# Editing an antibody Fv against a DUF6314 protein

The target is a DUF6314 domain-containing protein from Alphaproteobacteria.

Target sequence: MSVLDRFEGRWALKRDIFDLDSNWTGKLVGEAVFRRVGDWLELNERGTLKFAGLQAMEATRRYLWTSRDGLIDVHFDDERFFHRFDPSLPVAEASHLCEADLYDVRYVFDDADHWRAEWRVVGPRKDYRMVSRHSR

Starting Fv, numbered sequentially along each chain: VH: QVQLVQSGAEVKKPGASVKVSCKAFGYTFTSFTTHWVRQAPGQGLEWVGWIKRKNGNTNYAQKFQGRVTMTRDTSISTAYMELSRLRSDDTAVYYCAREMIYFGALDIWGQGTMVTVSS VL: DIQMTQSPSSVSASVGDRVTIACRASESVSNKRNWYQQRPGKAPQLLIYAASALQSGVPSRFSGSGSGTDFTLTINSLQPEDFATYYCQQDKKNSFTFGGGTKLEIK

Structure prediction before any mutation:
Amino acid sequence: MSVLDRFEGRWALKRDIFDLDSNWTGKLVGEAVFRRVGDWLELNERGTLKFAGLQAMEATRRYLWTSRDGLIDVHFDDERFFHRFDPSLPVAEASHLCEADLYDVRYVFDDADHWRAEWRVVGPRKDYRMVSRHSR
Amino acid sequence: QVQLVQSGAEVKKPGASVKVSCKAFGYTFTSFTTHWVRQAPGQGLEWVGWIKRKNGNTNYAQKFQGRVTMTRDTSISTAYMELSRLRSDDTAVYYCAREMIYFGALDIWGQGTMVTVSS
Amino acid sequence: DIQMTQSPSSVSASVGDRVTIACRASESVSNKRNWYQQRPGKAPQLLIYAASALQSGVPSRFSGSGSGTDFTLTINSLQPEDFATYYCQQDKKNSFTFGGGTKLEIK
């Protein structure tokens, strides 16, 4: 039994985005679907993203997850490594430096059917906080 | 209506400078990064640089470093691009464009400003 | 800087045809890739952002697909208004780059 098994399937996704550059707030409502594809657990996120006063935007993202020794490795859709976290912890933290962009994440596992990822992203063109809430 | 309106065409001699303006309508100017992109006659699009929405920091394509200056006047929602030491191969249409919030694509473009550099 | 190579540089096609335009990046741009349409004498217009998301008002006959290094724009069932020049563009780096363009001409 892989640590990935608990994530497999369809999750309701609600995301709050706080753009600290503009002070805009945005919300995404959609879904996150984890599916086995070869040796990967493929994550597909999709939804409707709306910032106040702006037209709604389609938002999609794909990640690839693997596991080793009870830890989860998250990869971008081109298989480049992103970060690693321990899913056995009630709260797990990770960081990734991608060129000039620093990504900090905090995973919180409330129970088997409710968990969130809390992000802080800082770079030359980016300055935002984001909370992605997953439920089923 | 959301739009970017640019200053009119310019004719310059080699060695001179040009300053193009880009005025924003229908949106909060300081919430969006503004880019400049040029297009020589019959050629493709060439990115010149951006000016960041909140702090006014700039980033220029290396080929323009030292010759381009991007500024803004937030009180009149206007971005500027100044190009110095003009050469004949600077002849192009210069566009300003708005970067989408959250995504990096350029979703609103100005009508373009033709800059002609000739002796 | 990331080099963006488009092919073909031009293509002739008829109304109703399916056309595919390719773009190759010198390194992966992940989903930080966009497509623009430029009609003669007009400013470019955004078609596709974040690899495959259609900009508001863009018809569903346009689609983006592929990987972060080799990706395509497909136009199904060409319409008269689709004869234009198309550019790919990356926003992964802080210094943006465009492909060289593909001119789509009426046969």

All structures and binding changes here are computational predictions, and none is confirmed by measurement.

## Round 1: light p.Lys32Leu

With p.Lys32Leu in light CDR1, predicted binding falls far below that of the starting design, our first template. Light Lys32 sits near target Lys126, so a neutral leucine might be expected to relieve repulsion between positive charges. Yet the variant cannot be placed reliably on the target, and the contacts do not explain why. The lysine stays.

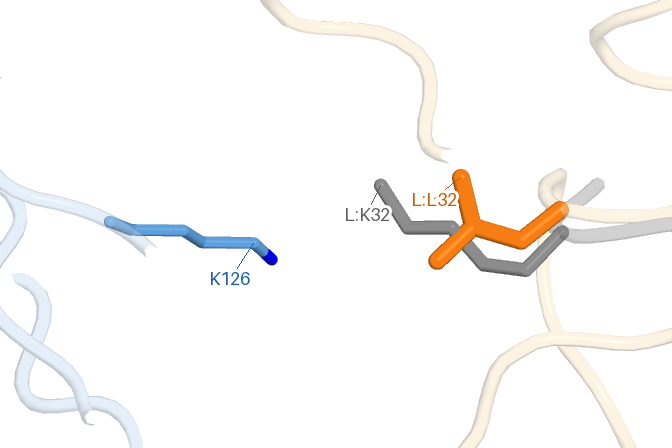
Light p.Lys32Leu near target Lys126, with the old side chain in gray, the new one in orange and the target in blue. Throughout, dashed lines are the polar contacts of just the one model drawn; only those that persist from model to model count as bonds in the text.

## Round 2: light p.Phe96Trp

The computed result for p.Phe96Trp, in light CDR3, is much weaker binding. Light Phe96 rests against target Arg125, a loop residue also held by heavy Trp50, heavy Glu99 and light Asn94. With tryptophan, no dependable binding arrangement emerges. Its larger ring may not fit this crowded spot, and the template keeps phenylalanine.

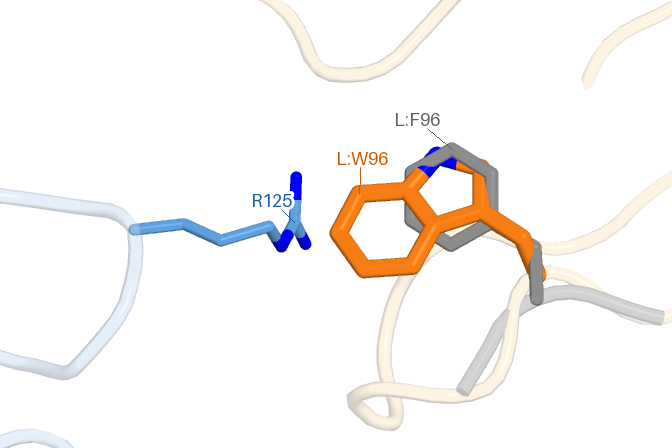
Light p.Phe96Trp beside target Arg125, with the variant overlaid on the template's pose.

## Round 3: heavy p.Ser31Lys

In heavy CDR1, p.Ser31Lys makes predicted binding stronger. The serine touches target Trp24 and hydrogen-bonds to it, while the lysine lies against both Trp24 and target Ser22. Its long hydrocarbon stem probably covers more of this surface while leaving the charged tip in water. The edit joins the template.

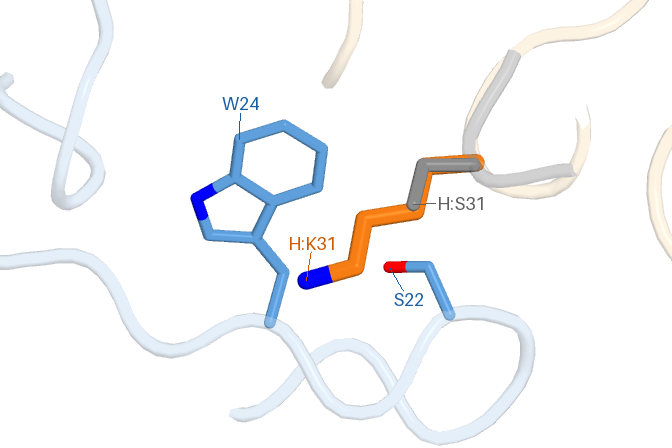
Heavy p.Ser31Lys with target Ser22 and Trp24.

## Round 4: light p.Tyr49Thr

The light framework edit p.Tyr49Thr greatly weakens modelled binding. Light Tyr49 hydrogen-bonds to the backbone of Glu58 in a target strand, whereas the much shorter threonine only grazes target Met57.

The losses spread along that strand: light Ala53 leaves target Glu58, heavy Phe103 leaves target Ala59, and light Asn31 loses its hydrogen bond to target Arg61. A new contact between heavy Ile101 and target Asp19 appears to be poor compensation, and tyrosine is retained.

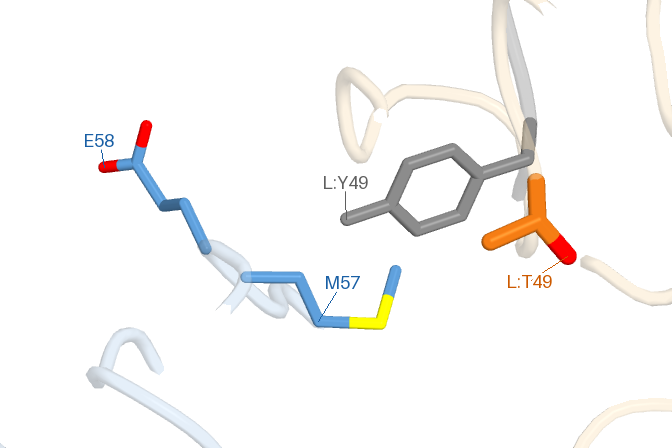
Light p.Tyr49Thr with target Met57 and Glu58.

## Round 5: heavy p.Ile101Tyr

Should p.Ile101Tyr be adopted in heavy CDR3, the target is expected to be held far more weakly. Heavy Ile101 nestles into a hydrophobic patch formed by target Trp24, Phe51 and Leu54. The tyrosine variant has no trustworthy bound structure. A plausible reading is that a site suited to a compact, branched side chain cannot take a long ring with a polar tip. Isoleucine remains.

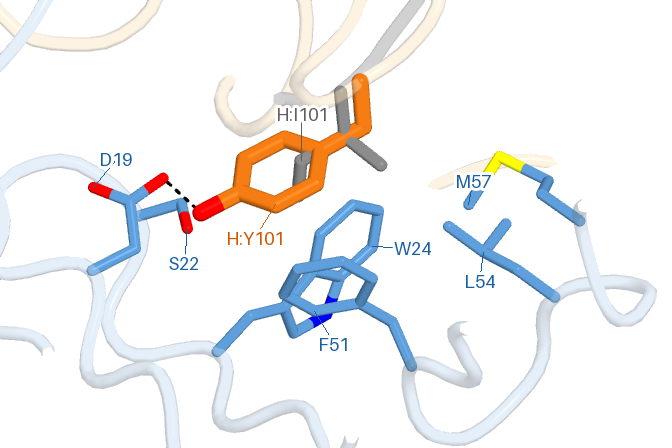
Heavy p.Ile101Tyr among target residues including Trp24, Phe51 and Leu54.

## Round 6: heavy p.Phe32Tyr

Within heavy CDR1, p.Phe32Tyr sharply decreases predicted affinity. Heavy Phe32 meets the same patch at target Trp24 and Leu54. Tyrosine adds only a hydroxyl, yet the Fv's position on the target becomes uncertain. Burying a hydroxyl without a hydrogen-bond partner is costly, which may be the trouble here. The edit is dropped.

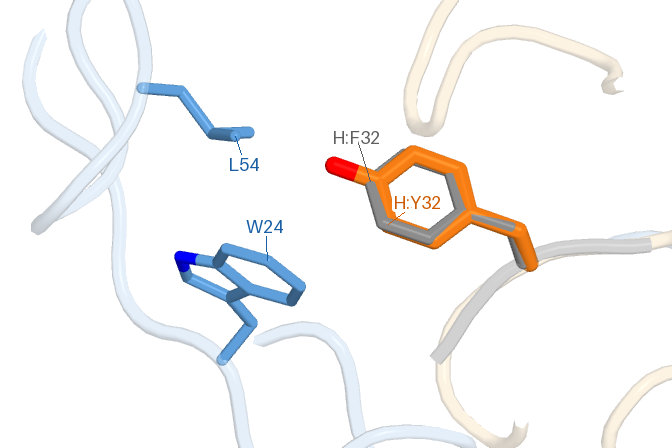
Heavy p.Phe32Tyr with target Trp24 and Leu54, the variant superimposed on the template's pose.

## Round 7: heavy p.Glu99Asp

With p.Glu99Asp in heavy CDR3, computed binding is down relative to the template. Both acids form a salt bridge with target Arg125, but aspartate is one carbon shorter, and the Fv shifts on the target.

Light Arg33 gains a salt bridge to target Asp77, and light Ser52 a hydrogen bond to target Thr60. Meanwhile, heavy Lys31 and Phe32 lose their respective contacts with target Trp24 and Leu54, and heavy Lys52 loses its hydrogen bond to the backbone of target Pro124. Keeping the bridge with a shorter arm may pull the heavy chain out of place. Glutamate stays.

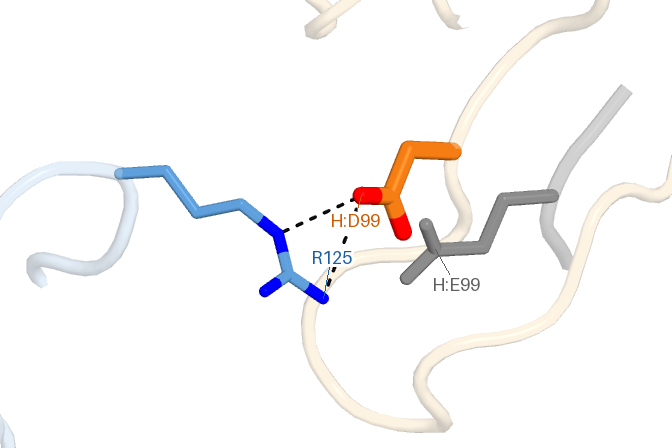
Heavy p.Glu99Asp beside target Arg125.

## Round 8: light p.Phe96Trp

Computed on the template that now carries heavy Lys31, light p.Phe96Trp again gives much weaker binding. As before, phenylalanine lies against target Arg125, and the tryptophan variant finds no convincing placement. The repeat suggests a local problem that the heavy CDR1 edit cannot offset, and the template is unchanged.

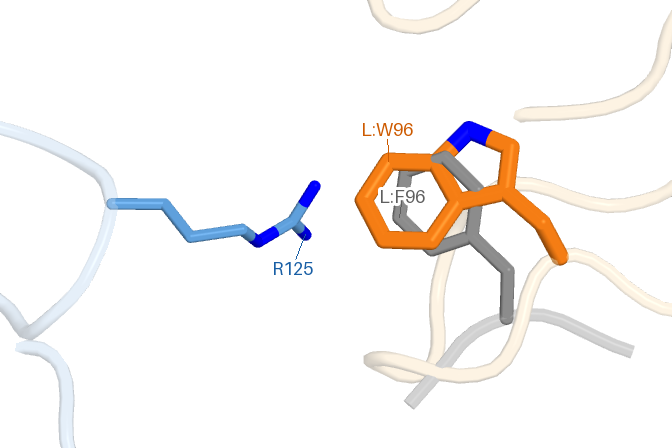
Light p.Phe96Trp with target Arg125.

## Round 9: heavy p.Lys31Leu

Back in heavy CDR1, p.Lys31Leu makes predicted binding far weaker. Lysine contacts target Ser22 and Trp24, but with leucine the complex is too uncertain to read. Serine and lysine both do better, so this position may need a polar group, or may lack room for leucine's branch. Lysine is kept.

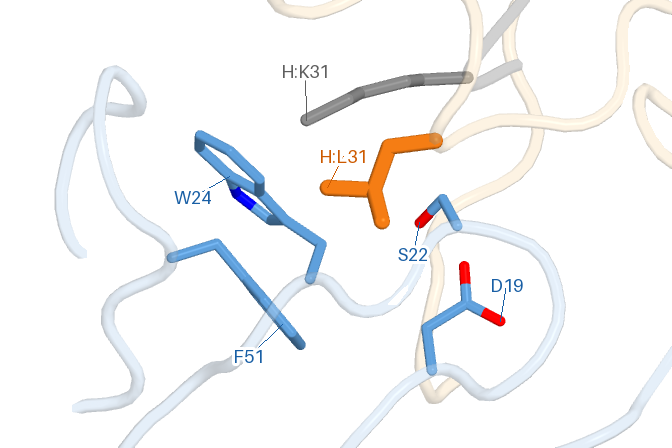
Heavy p.Lys31Leu with target Asp19, Ser22, Trp24 and Phe51.

## Round 10: heavy p.Trp50Tyr

The heavy CDR2 edit p.Trp50Tyr severely weakens computed binding. Tryptophan's broad ring system lies against target Pro124 and Arg125, while the tyrosine variant yields no reliable complex. A single ring probably covers too little of this target loop. Tryptophan stays in the template.

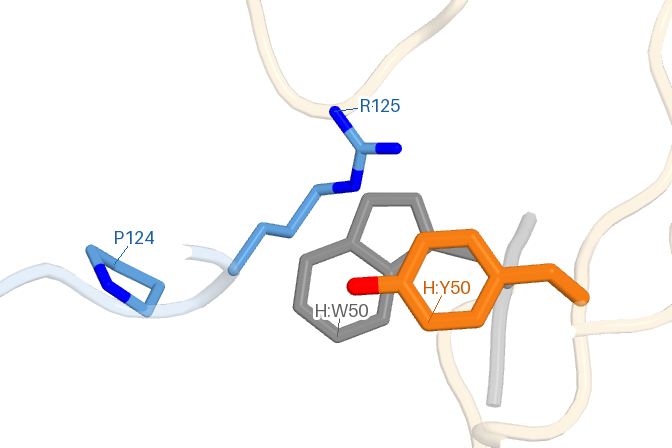
Heavy p.Trp50Tyr with target Pro124 and Arg125.

## Round 11: light p.Ala53Asn

With p.Ala53Asn adopted in light CDR2, the target is expected to be held more tightly. Alanine simply touches target Glu58, whereas asparagine hydrogen-bonds to both the backbone and the side chain of target Thr60. An amide can donate and accept hydrogen bonds, which seems to suit the polar groups along this strand. The template now carries light Asn53 alongside heavy Lys31.

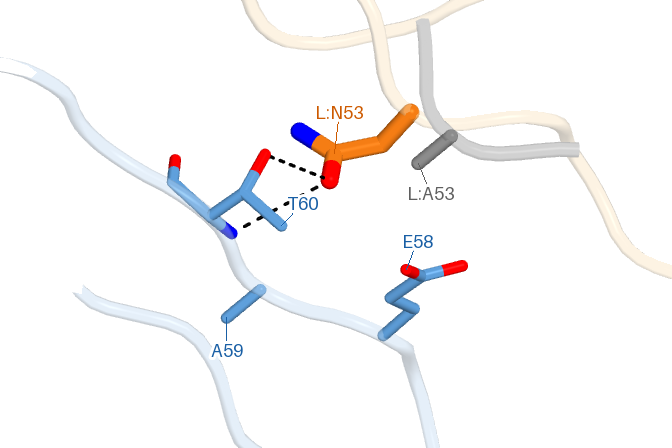
Light p.Ala53Asn with target Glu58, Ala59 and Thr60.

## Round 12: heavy p.Phe103His

Within heavy CDR3, p.Phe103His decreases predicted affinity. Phenylalanine sits against target Leu49, Met57 and Ala59. Histidine keeps the latter two and adds a hydrogen bond to the backbone of target Glu58, but gives up Leu49.

Other contacts rearrange too: light Asn31 gains a hydrogen bond to the backbone of target Thr60, for example, while heavy Tyr102 loses touch with target Met130. Hydrophobic coverage appears to be worth more here than the added polar contacts. Phenylalanine remains.

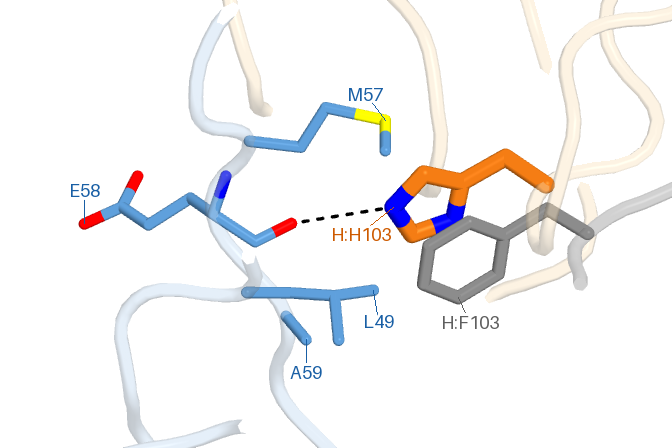
Heavy p.Phe103His with target Leu49, Met57, Glu58 and Ala59.

## Round 13: heavy p.Lys54Arg

With p.Lys54Arg in heavy CDR2, modelled binding is about level with the template. Lysine leans on target Asp21, and arginine instead hydrogen-bonds to that residue's backbone. Elsewhere, light Lys92 loses contact with target Cys98. Either side chain keeps a positive charge beside an acidic loop, which may be why so little changes. The template keeps lysine.

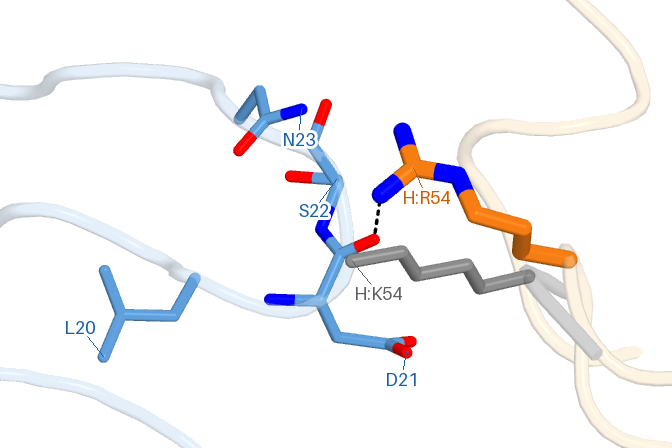
Heavy p.Lys54Arg with target Leu20, Asp21, Ser22 and Asn23.

## Round 14: light p.Tyr49Trp

The computed result for the light framework edit p.Tyr49Trp is far weaker binding. Tryptophan settles against target Met57 but lacks tyrosine's hydrogen bond to the backbone of target Glu58. Light Ser28 gains contact with target Asp78, while heavy Lys31 and Phe32 both come away from target Trp24, and Phe32 from target Leu54 as well.

A smaller and a larger replacement have now each lost the backbone bond, suggesting that a hydroxyl at tyrosine's reach is what matters. The edit is set aside.

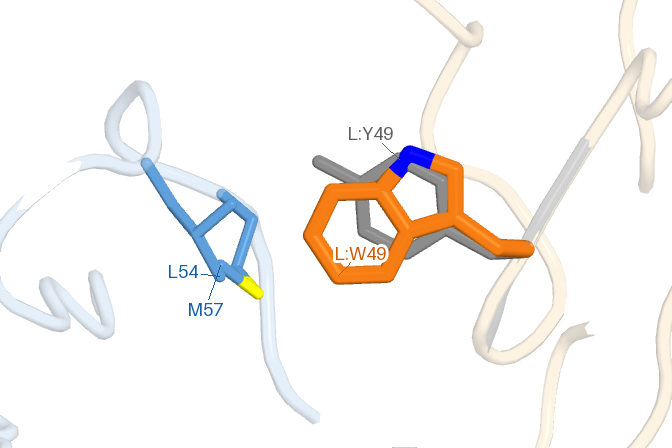
Light p.Tyr49Trp with target Leu54 and Met57, the template overlaid on the variant's pose.

## Round 15: heavy p.Phe29Leu

In heavy CDR1, p.Phe29Leu makes predicted binding stronger. Neither residue has a lasting contact with the target, so the contacts do not explain the gain. This position usually points into the antibody's own fold, and leucine might subtly adjust the loop that presents heavy Lys31 and Phe32. The edit is carried forward.

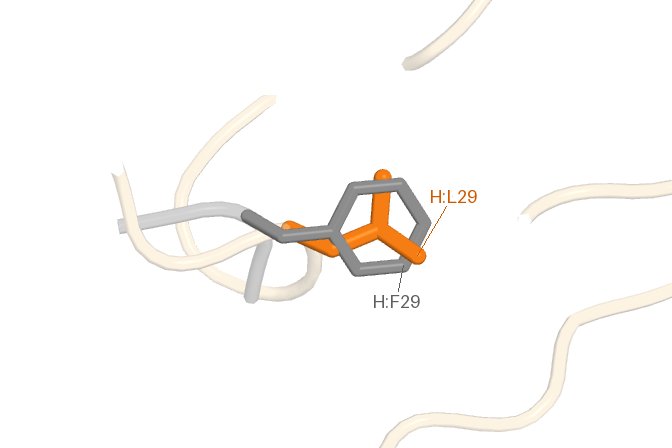
Heavy p.Phe29Leu, with no target residue near enough to show.

## The final design

The best design of the series combines heavy p.Phe29Leu, heavy p.Ser31Lys and light p.Ala53Asn. Its predicted binding is far better than that of the starting Fv, and its interface is modelled with confidence.

Final sequence: VH: QVQLVQSGAEVKKPGASVKVSCKAFGYTLTKFTTHWVRQAPGQGLEWVGWIKRKNGNTNYAQKFQGRVTMTRDTSISTAYMELSRLRSDDTAVYYCAREMIYFGALDIWGQGTMVTVSS VL: DIQMTQSPSSVSASVGDRVTIACRASESVSNKRNWYQQRPGKAPQLLIYAASNLQSGVPSRFSGSGSGTDFTLTINSLQPEDFATYYCQQDKKNSFTFGGGTKLEIK

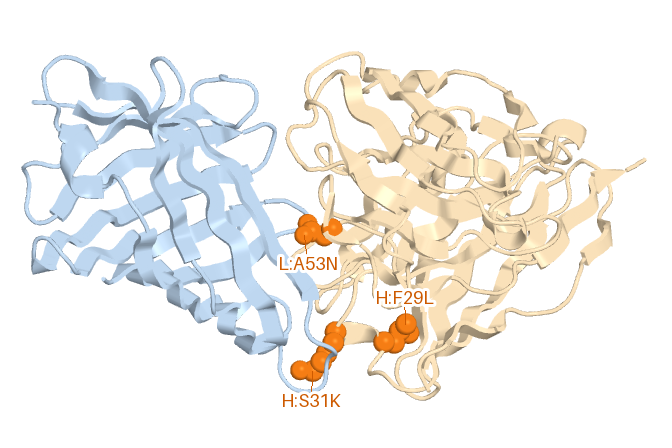
The whole final complex, with the target in pale blue, the Fv in pale orange and the side chains that differ from the start as orange spheres.

## What this target wants from a binder

On the target's hydrophobic face, the predictions favor closely fitted nonpolar side chains: heavy Phe32 and Ile101 around target Trp24, Phe51 and Leu54, and heavy Phe103 over target Leu49, Met57 and Ala59. Heavy Tyr102 also makes broad contact there, though it is never varied. Beside target Ser22 and Trp24, heavy position 31 does best with lysine, which is long and has a polar tip. Leucine is preferred to phenylalanine at nearby heavy position 29.

At the target's Pro124 and Arg125 loop, size appears decisive, with heavy Trp50, heavy Glu99 and light Phe96 each favored over a close chemical relative. Along the target strand from Glu58 to Arg61, the predictions favor hydrogen-bonding side chains, namely light Tyr49 and Asn53. Target Asp19 and Asp21 are met by basic residues at heavy positions 52 to 54, with lysine and arginine about equal at 54.

The predictions argue against adding polar groups at heavy 32, 101 or 103, resizing the side chains around target Arg125, replacing light Tyr49, or trading heavy Lys31 or light Lys32 for leucine. They favor keeping the central contacts intact and making gains at the positions around them.